The target is a sugar ABC transporter permease from Bacillota, or possibly one domain of it. The site combines β-strands carrying basic and hydrophobic side chains with neighbouring loops.

Target sequence: MEACTKGTVISTNRLWWLKINKKPIRTHLLDGADFPTVITVQYSVSGVNYKKRKFIGVGTSCPKEGEELSVFYLMDNPKKARIKL

The binder is a 124-residue nanobody, starting from: EVQLLESGGGEVQPGGSLRLSCAASGFTLDDDFMSWYRQAPGKQREWVSYIFDDEHIGYAESVKGRFTISRDNAKNTLYLQMSSLRAEDTAVYYCAKYDIYKSAYSPDAAVDVWGQGTLVTVKP

This is the structural model for those sequences.
Amino acid sequence: MEACTKGTVISTNRLWWLKINKKPIRTHLLDGADFPTVITVQYSVSGVNYKKRKFIGVGTSCPKEGEELSVFYLMDNPKKARIKL
Amino acid sequence: EVQLLESGGGEVQPGGSLRLSCAASGFTLDDDFMSWYRQAPGKQREWVSYIFDDEHIGYAESVKGRFTISRDNAKNTLYLQMSSLRAEDTAVYYCAKYDIYKSAYSPDAAVDVWGQGTLVTVKP
């Protein structure tokens, strides 16, 4: 059974070493490569803090640090959660 | 202490298959960014594959269609299923755990922990 709470984006990390685009991969810094981002969202359930990461693909609007998002978690295992953007 | 221990390397004929394992300790693979790398003799270490979750997986062009990365969260183990092996796949294979909280601009700077490596030899 899922429950919902508010989570806060506590970090955003661009993965500069991981190119995800349809163009051929190049090693030169100026080749126009695109990079994904991983966000970390902190939420609390019954006074216990949890963190959940979410992969944000290239071309998707990335939430900023401090932004609140809805987090849906399993009531019997709050570590298992999904983040709604 | 975070540790990664690779196993499953060995000798294989061209066209053969091997399954590499990377047992993780000191952390849970759930949601962690993991990769396989390889280093052939006299060459730079090169990226092979990454996995973040079941939906975000990537492969180097040289191994697409032949290698499959996966994980078993219950066993806390990362896998690399290698098939249709070729002589150019001969290398020491490493698993790697990234620290996504670091500001990093290269794969080497982003890696938190490397495994010790397991040797794969594809006979000529």

Numbering is sequential along each chain rather than by an antibody scheme. The target's strands present Asn13, Val38, Lys52, Arg53, Lys54 and Phe55, and its loops Leu15, Trp17, Leu18, Ile20 and Lys80. Each mutant is built on, and compared with, the best design so far, the baseline. All structures and outcomes are computational predictions, unconfirmed by experiment.

The Asp32Glu, Ser106Tyr mutant is predicted to associate with the target more readily than the starting design, and becomes the baseline. In CDR1, Asp32 hardly reaches the target's Arg53, whereas the longer Glu32 forms a salt bridge with it, and neighbouring Asp31 gains a backbone hydrogen bond to the same arginine. CDR3 position 106 only grazes the target's Trp17 either way, so the bridge is the likelier cause, though the substitutions are not separated.

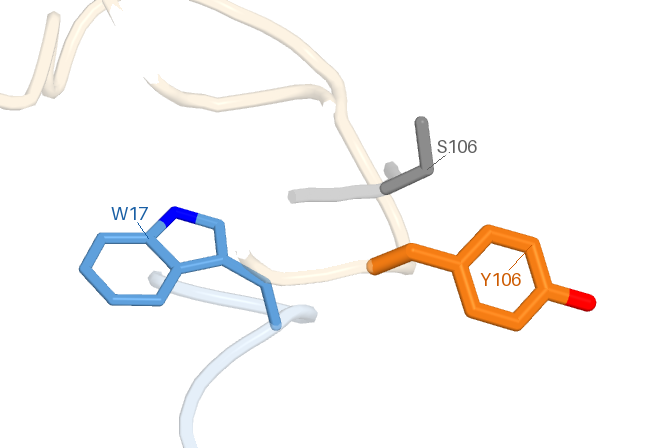
Ser106Tyr beside the target's Trp17, with the old side chain gray, the new one orange and target residues blue. Only one of the repeated predictions is pictured each time, with dashes for its possible hydrogen bonds; the text counts only contacts that most of the models share.

With His56Asn and Tyr105Glu, the modelled complex is less tight than the baseline. His56 in CDR2 normally rests on the target's Phe55, and Tyr105 in CDR3 on its Trp16. Both rings go at once, and the mutant cannot be placed reliably, so neither loss can be singled out.

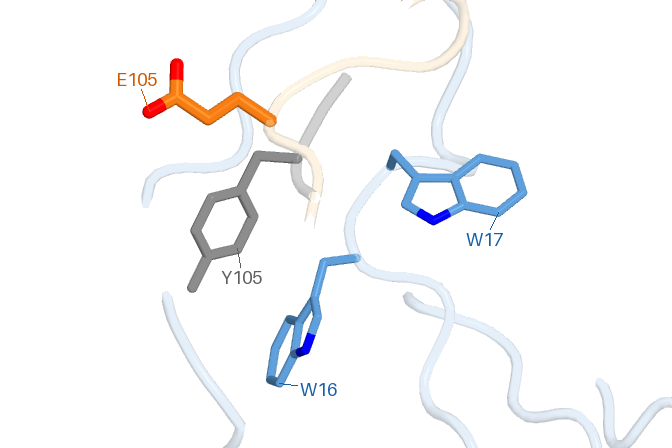
Tyr105Glu with the target's Trp16 and Trp17.

Bearing Tyr98Leu and Pro107Asp in CDR3, the binder is expected to bind less strongly. Both original residues lie against the target's Trp17; Leu98 still does, but Asp107 finds no stable partner, and the binder's Tyr101 loses its hydrogen bond to Arg53. A carboxylate is plausibly a poor match for this hydrophobic loop.

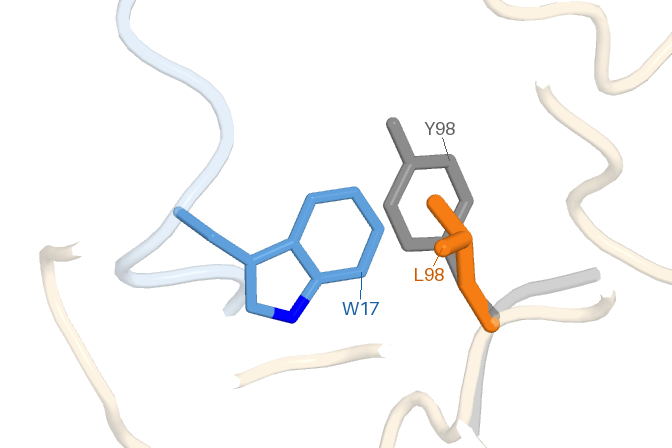
Tyr98Leu next to the target's Trp17.

Phe33Leu with Pro107Met gives tighter predicted binding, and both are carried forward. Phe33 in CDR1 touches the target's Leu15, Trp17, Leu18, Val38 and Phe55, while Leu33 keeps only Trp17. Met107 retains proline's contact with Trp17 and extends to Leu18. Better coverage of the loop may outweigh the lost packing, or the smaller residue at 33 may let the surfaces settle together.

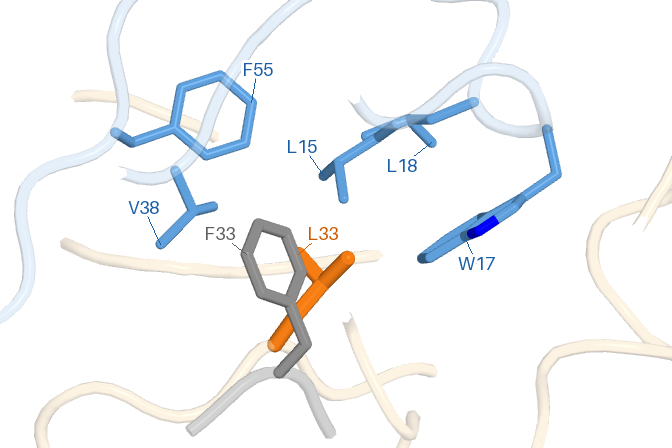
Phe33Leu among the target's Leu15, Trp17, Leu18, Val38 and Phe55.

Once Leu33Tyr and Tyr101Ala are made, the computed interaction is weakened. Tyr33 leaves the target's Trp17 for Leu15 and Val38, and the binder shifts, drawing its Phe52 off Arg53 and Lys54. Ala101 gives up tyrosine's hydrogen bond to Arg53 and most of its contact with Asn13. Either change could be responsible.

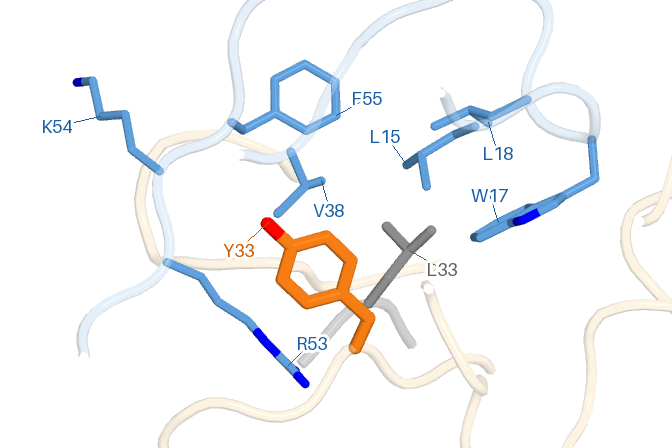
Leu33Tyr with target residues including Leu15, Trp17, Val38 and Arg53.

The Tyr101Lys, Tyr105Glu mutant is predicted to associate more readily and becomes the baseline. The contacts do not explain this: Lys101 trades a hydrogen bond to the target's Arg53 for a like charge beside it, and position 105 only brushes Trp17 before and after. Glu105 might suit the generally basic target, and its acceptance here casts suspicion on His56Asn in the earlier pair.

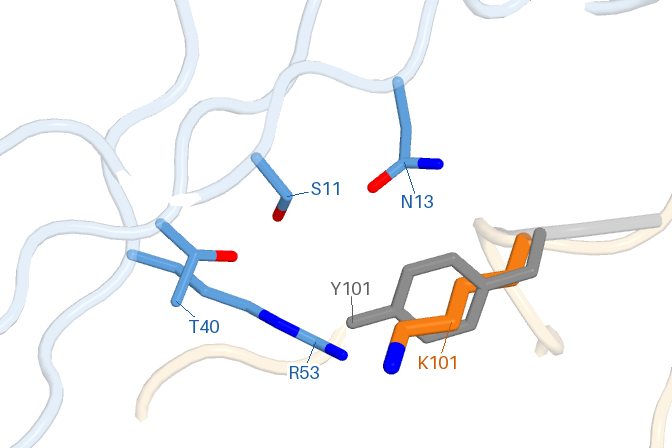
Tyr101Lys near the target's Ser11, Asn13, Thr40 and Arg53.

The complex with the Leu33Tyr, Met107Ser mutant is modelled as far less tight. Met107 spans the target's Trp17, Leu18 and Ile20, whereas serine reaches only Trp17. Tyr33 again abandons Trp17 for Leu15, and again the binder moves and its Phe52 leaves Arg53 and Lys54. The repetition suggests that tyrosine at 33 is too bulky for this arrangement.

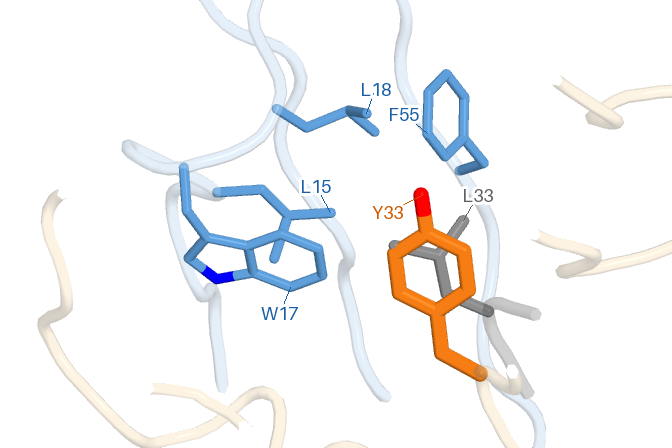
Leu33Tyr among the target's Leu15, Trp17, Leu18 and Phe55.

Bearing Leu33Phe and Phe52Ser, the binder is expected to bind far less strongly, and no dependable binding geometry emerges. In the baseline, Phe52 of CDR2 lies across the target's Val38, Arg53, Lys54 and Phe55. Serine could hardly cover that surface, although restoring a ring at 33 may also cost something.

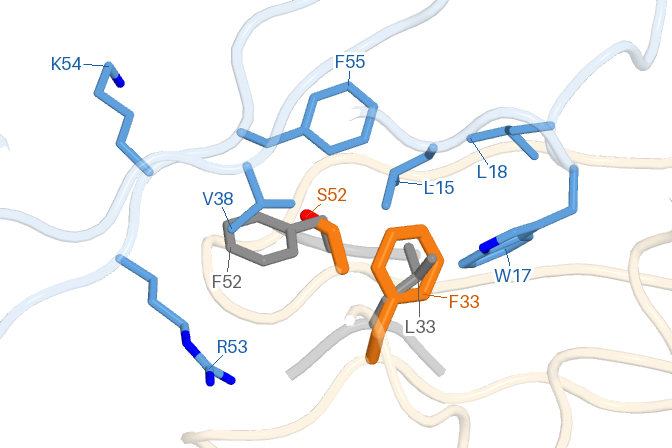
Leu33Phe and Phe52Ser with target residues including Trp17, Val38, Arg53, Lys54 and Phe55.

Set against the baseline, the Glu32Tyr, Tyr59Gln mutant is the weaker predicted binder. Tyr32 merely skims the target's Arg53, where glutamate makes a salt bridge. Position 59 in CDR2 has no lasting contact in either form, which points to the lost charge pair.

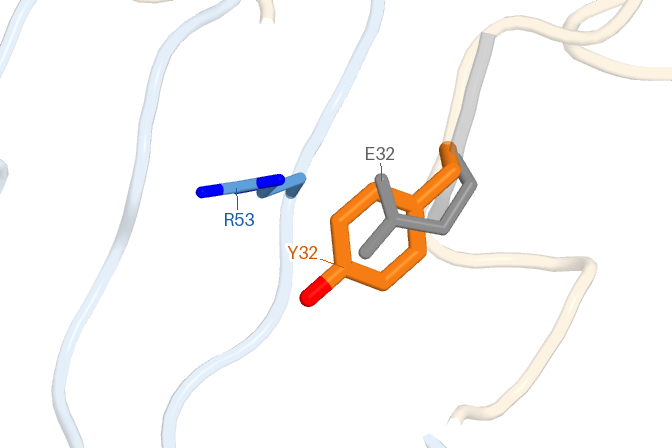
Glu32Tyr beside the target's Arg53.

Once Glu32Asp and Tyr98Phe are made, the modelled interaction is undermined. Asp32 still pairs with the target's Arg53 and Phe98 still meets its Trp17, so the contacts offer no clear reason. The acid's reach or the tyrosine hydroxyl may matter.

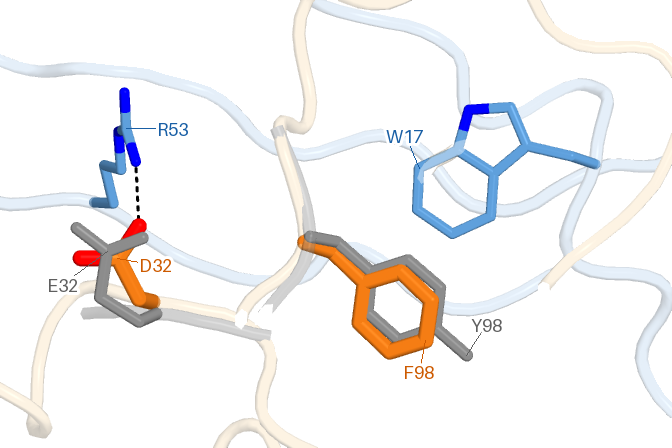
Glu32Asp and Tyr98Phe with the target's Trp17 and Arg53.

The Tyr98His, Ile100Leu mutant is predicted to associate less readily. His98 stays on the target's Trp17, but with a smaller, more polar ring. In CDR3, Leu100 keeps isoleucine's contacts with Leu15, Val38 and Arg53 but misses Asn13, so a β-branched shape may fit this part of the target better.

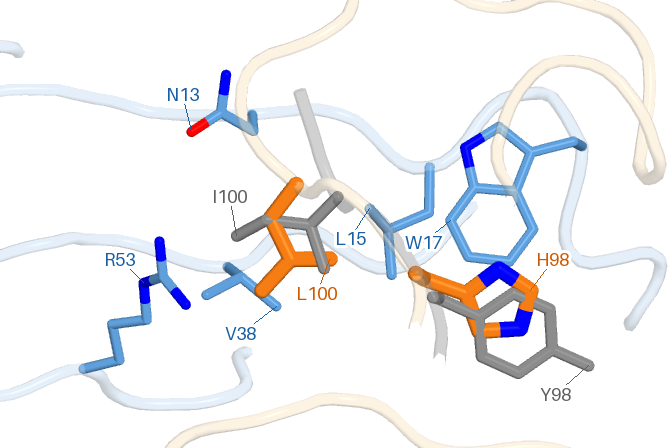
Ile100Leu and Tyr98His with the target's Asn13, Leu15, Trp17, Val38 and Arg53.

With Tyr98Phe and Lys102Tyr, the computed complex is looser than the baseline. Phe98 remains against the target's Trp17, but the backbone hydrogen bond from position 102 to that tryptophan disappears, and the binder's Ile100 slips off Leu15. That bond is a plausible cause, though Tyr98Phe recurs here in a weaker mutant.

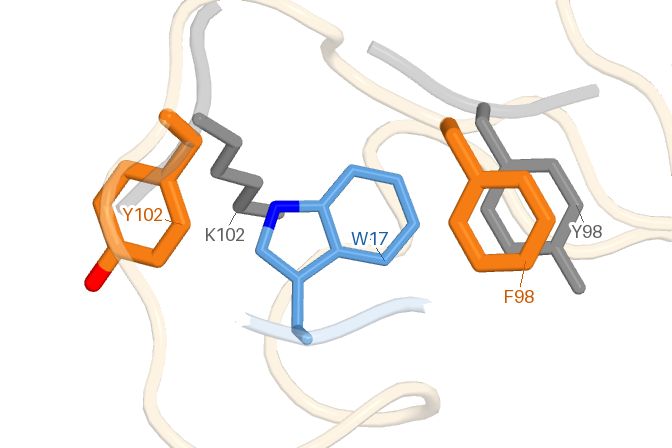
Tyr98Phe and Lys102Tyr around the target's Trp17.

Carrying Asp31Gln and Ile100Met, the binder is expected to hold the target less strongly. Gln31 preserves the hydrogen bonds to the target's Arg53 but, being neutral, cannot form the salt bridge to Lys52; the binder's Asp30 loses its bridge to that lysine too. Met100, like leucine, misses Asn13. Both charge pairing and shape may therefore suffer.

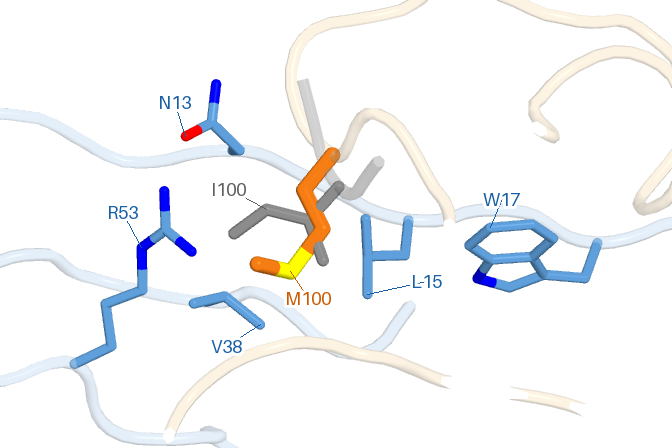
Ile100Met among the target's Asn13, Leu15, Trp17, Val38 and Arg53.

Phe52Ser with Lys101Tyr gives far weaker predicted binding and no trustworthy placement. Tyrosine at 101, beside the target's Arg53, is compatible with a defined complex in earlier baselines, whereas both Ser52 mutants lack one. Removing the phenyl ring from the target's strands is probably the main damage.

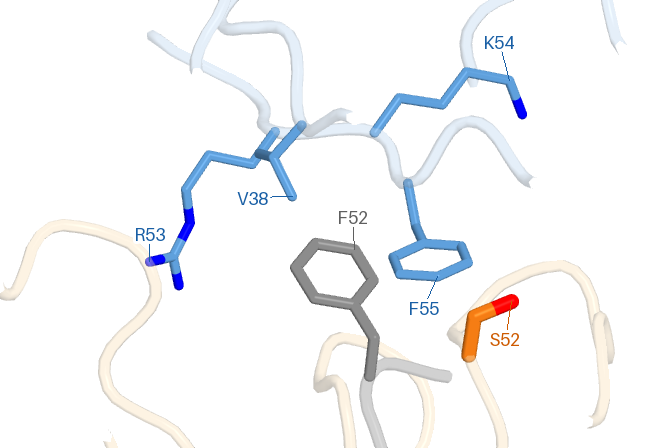
Phe52Ser facing the target's Val38, Arg53, Lys54 and Phe55.

Once Leu29Phe and Lys102Arg are made, the predicted interaction is strengthened, and this mutant becomes the baseline. Position 29 in CDR1 makes no persistent contact either way, and Arg102 keeps the backbone hydrogen bond to the target's Trp17. The binder's Asp30 gains a salt bridge to Lys80, so the benefit may be indirect, perhaps through the conformation of CDR1.

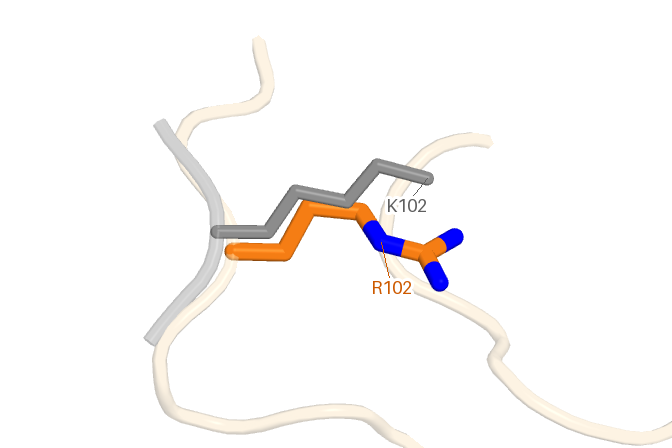
Lys102Arg, with no target residue near enough to draw.

The Leu33Ile, Ile100Val mutant is predicted to associate about as readily as the baseline, which stays unchanged. Position 33 exchanges the target's Trp17 for Phe55, while Val100 keeps Val38 and Arg53 but loses Asn13 and Leu15. Compact, branched aliphatic residues seem tolerated at both positions, unless opposing effects cancel. Contact with Asn13 is apparently dispensable.

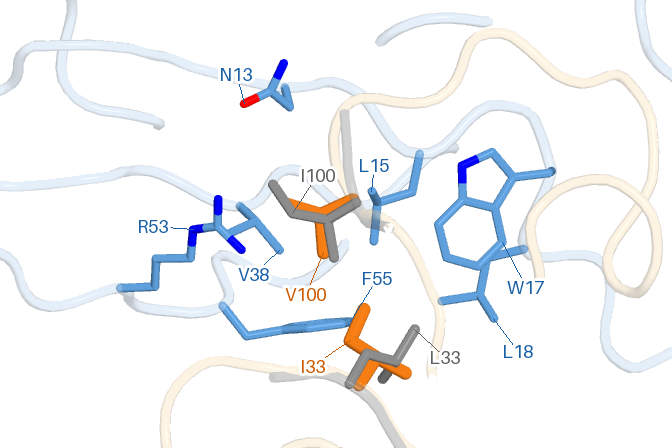
Ile100Val and Leu33Ile with target residues including Asn13, Leu15, Trp17, Val38 and Phe55.

The complex with the Leu33Phe, Ala104Pro mutant is modelled as far less tight. Phe33 turns from the target's Trp17 to Leu15, Val38 and Phe55. Pro104 touches Trp17 as alanine does, but elsewhere in CDR3 Arg102 loses its backbone hydrogen bond and Met107 its contact with Leu18. Proline's rigidity, the ring's bulk or both may disturb the loop.

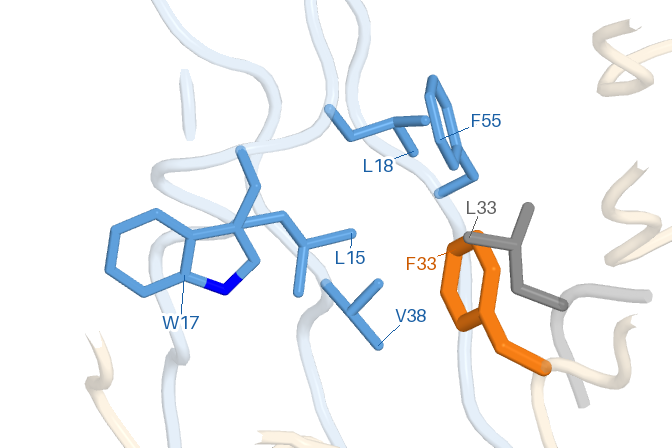
Leu33Phe among the target's Leu15, Trp17, Leu18, Val38 and Phe55.

Bearing Asp30Glu and Ala110Val, the binder is expected to bind less strongly, even though Glu30 bridges to the target's Lys52 as well as Lys80. Val110 in CDR3 keeps alanine's contact with Trp17, but the binder's Ala104 loses its own. Crowding around the tryptophan may outweigh the added salt bridge.

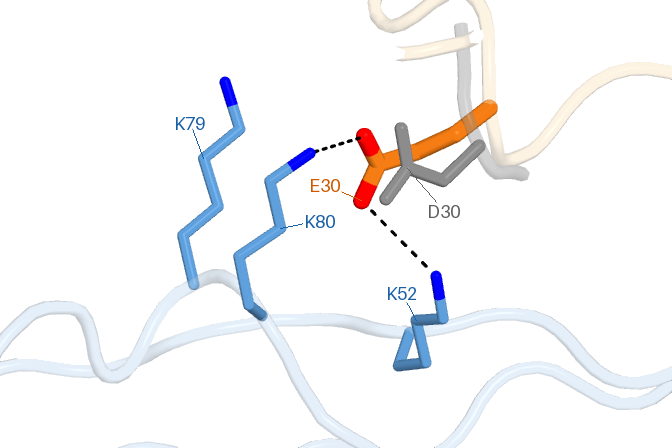
Asp30Glu near the target's Lys52, Lys79 and Lys80.

The best design carries Leu29Phe, Asp32Glu, Phe33Leu, Tyr101Lys, Lys102Arg, Tyr105Glu, Ser106Tyr and Pro107Met. Its predicted binding is far better than that of the starting nanobody, with moderate confidence in the modelled interface.

Its sequence is: EVQLLESGGGEVQPGGSLRLSCAASGFTFDDELMSWYRQAPGKQREWVSYIFDDEHIGYAESVKGRFTISRDNAKNTLYLQMSSLRAEDTAVYYCAKYDIKRSAEYMDAAVDVWGQGTLVTVKP

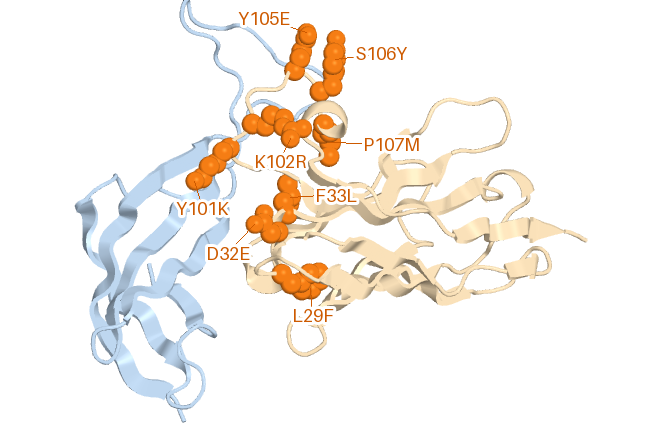
The whole final complex, with the target pale blue, the binder pale orange and side chains that differ from the start as orange spheres.

Against this target, the predictions favor an acidic CDR1 facing the basic residues: the binder's Asp30 at Lys80, Asp31 at Lys52 and Glu32 at Arg53. Over the target's strands they favor an aromatic ring at binder position 52, supported by His56 and a β-branched aliphatic residue at 100. Around the target's Trp17 they favor a close enclosure by the binder's Leu33, Tyr98, small Ala104 and Ala110, and a long hydrophobic Met107 that also reaches Leu18, together with the backbone hydrogen bond from lysine or arginine at 102. Phe29, Lys101, Glu105 and Tyr106 accompany gains, but no direct contact accounts for their value.

The predictions disfavor serine at binder position 52, returning an aromatic ring to 33, neutralizing 31 or 32, short polar residues at 107, and added bulk or rigidity where CDR3 meets the tryptophan. Because the substitutions come in pairs, these preferences are inferences, firmest at 33 and 52, where the same pattern recurs with different partners.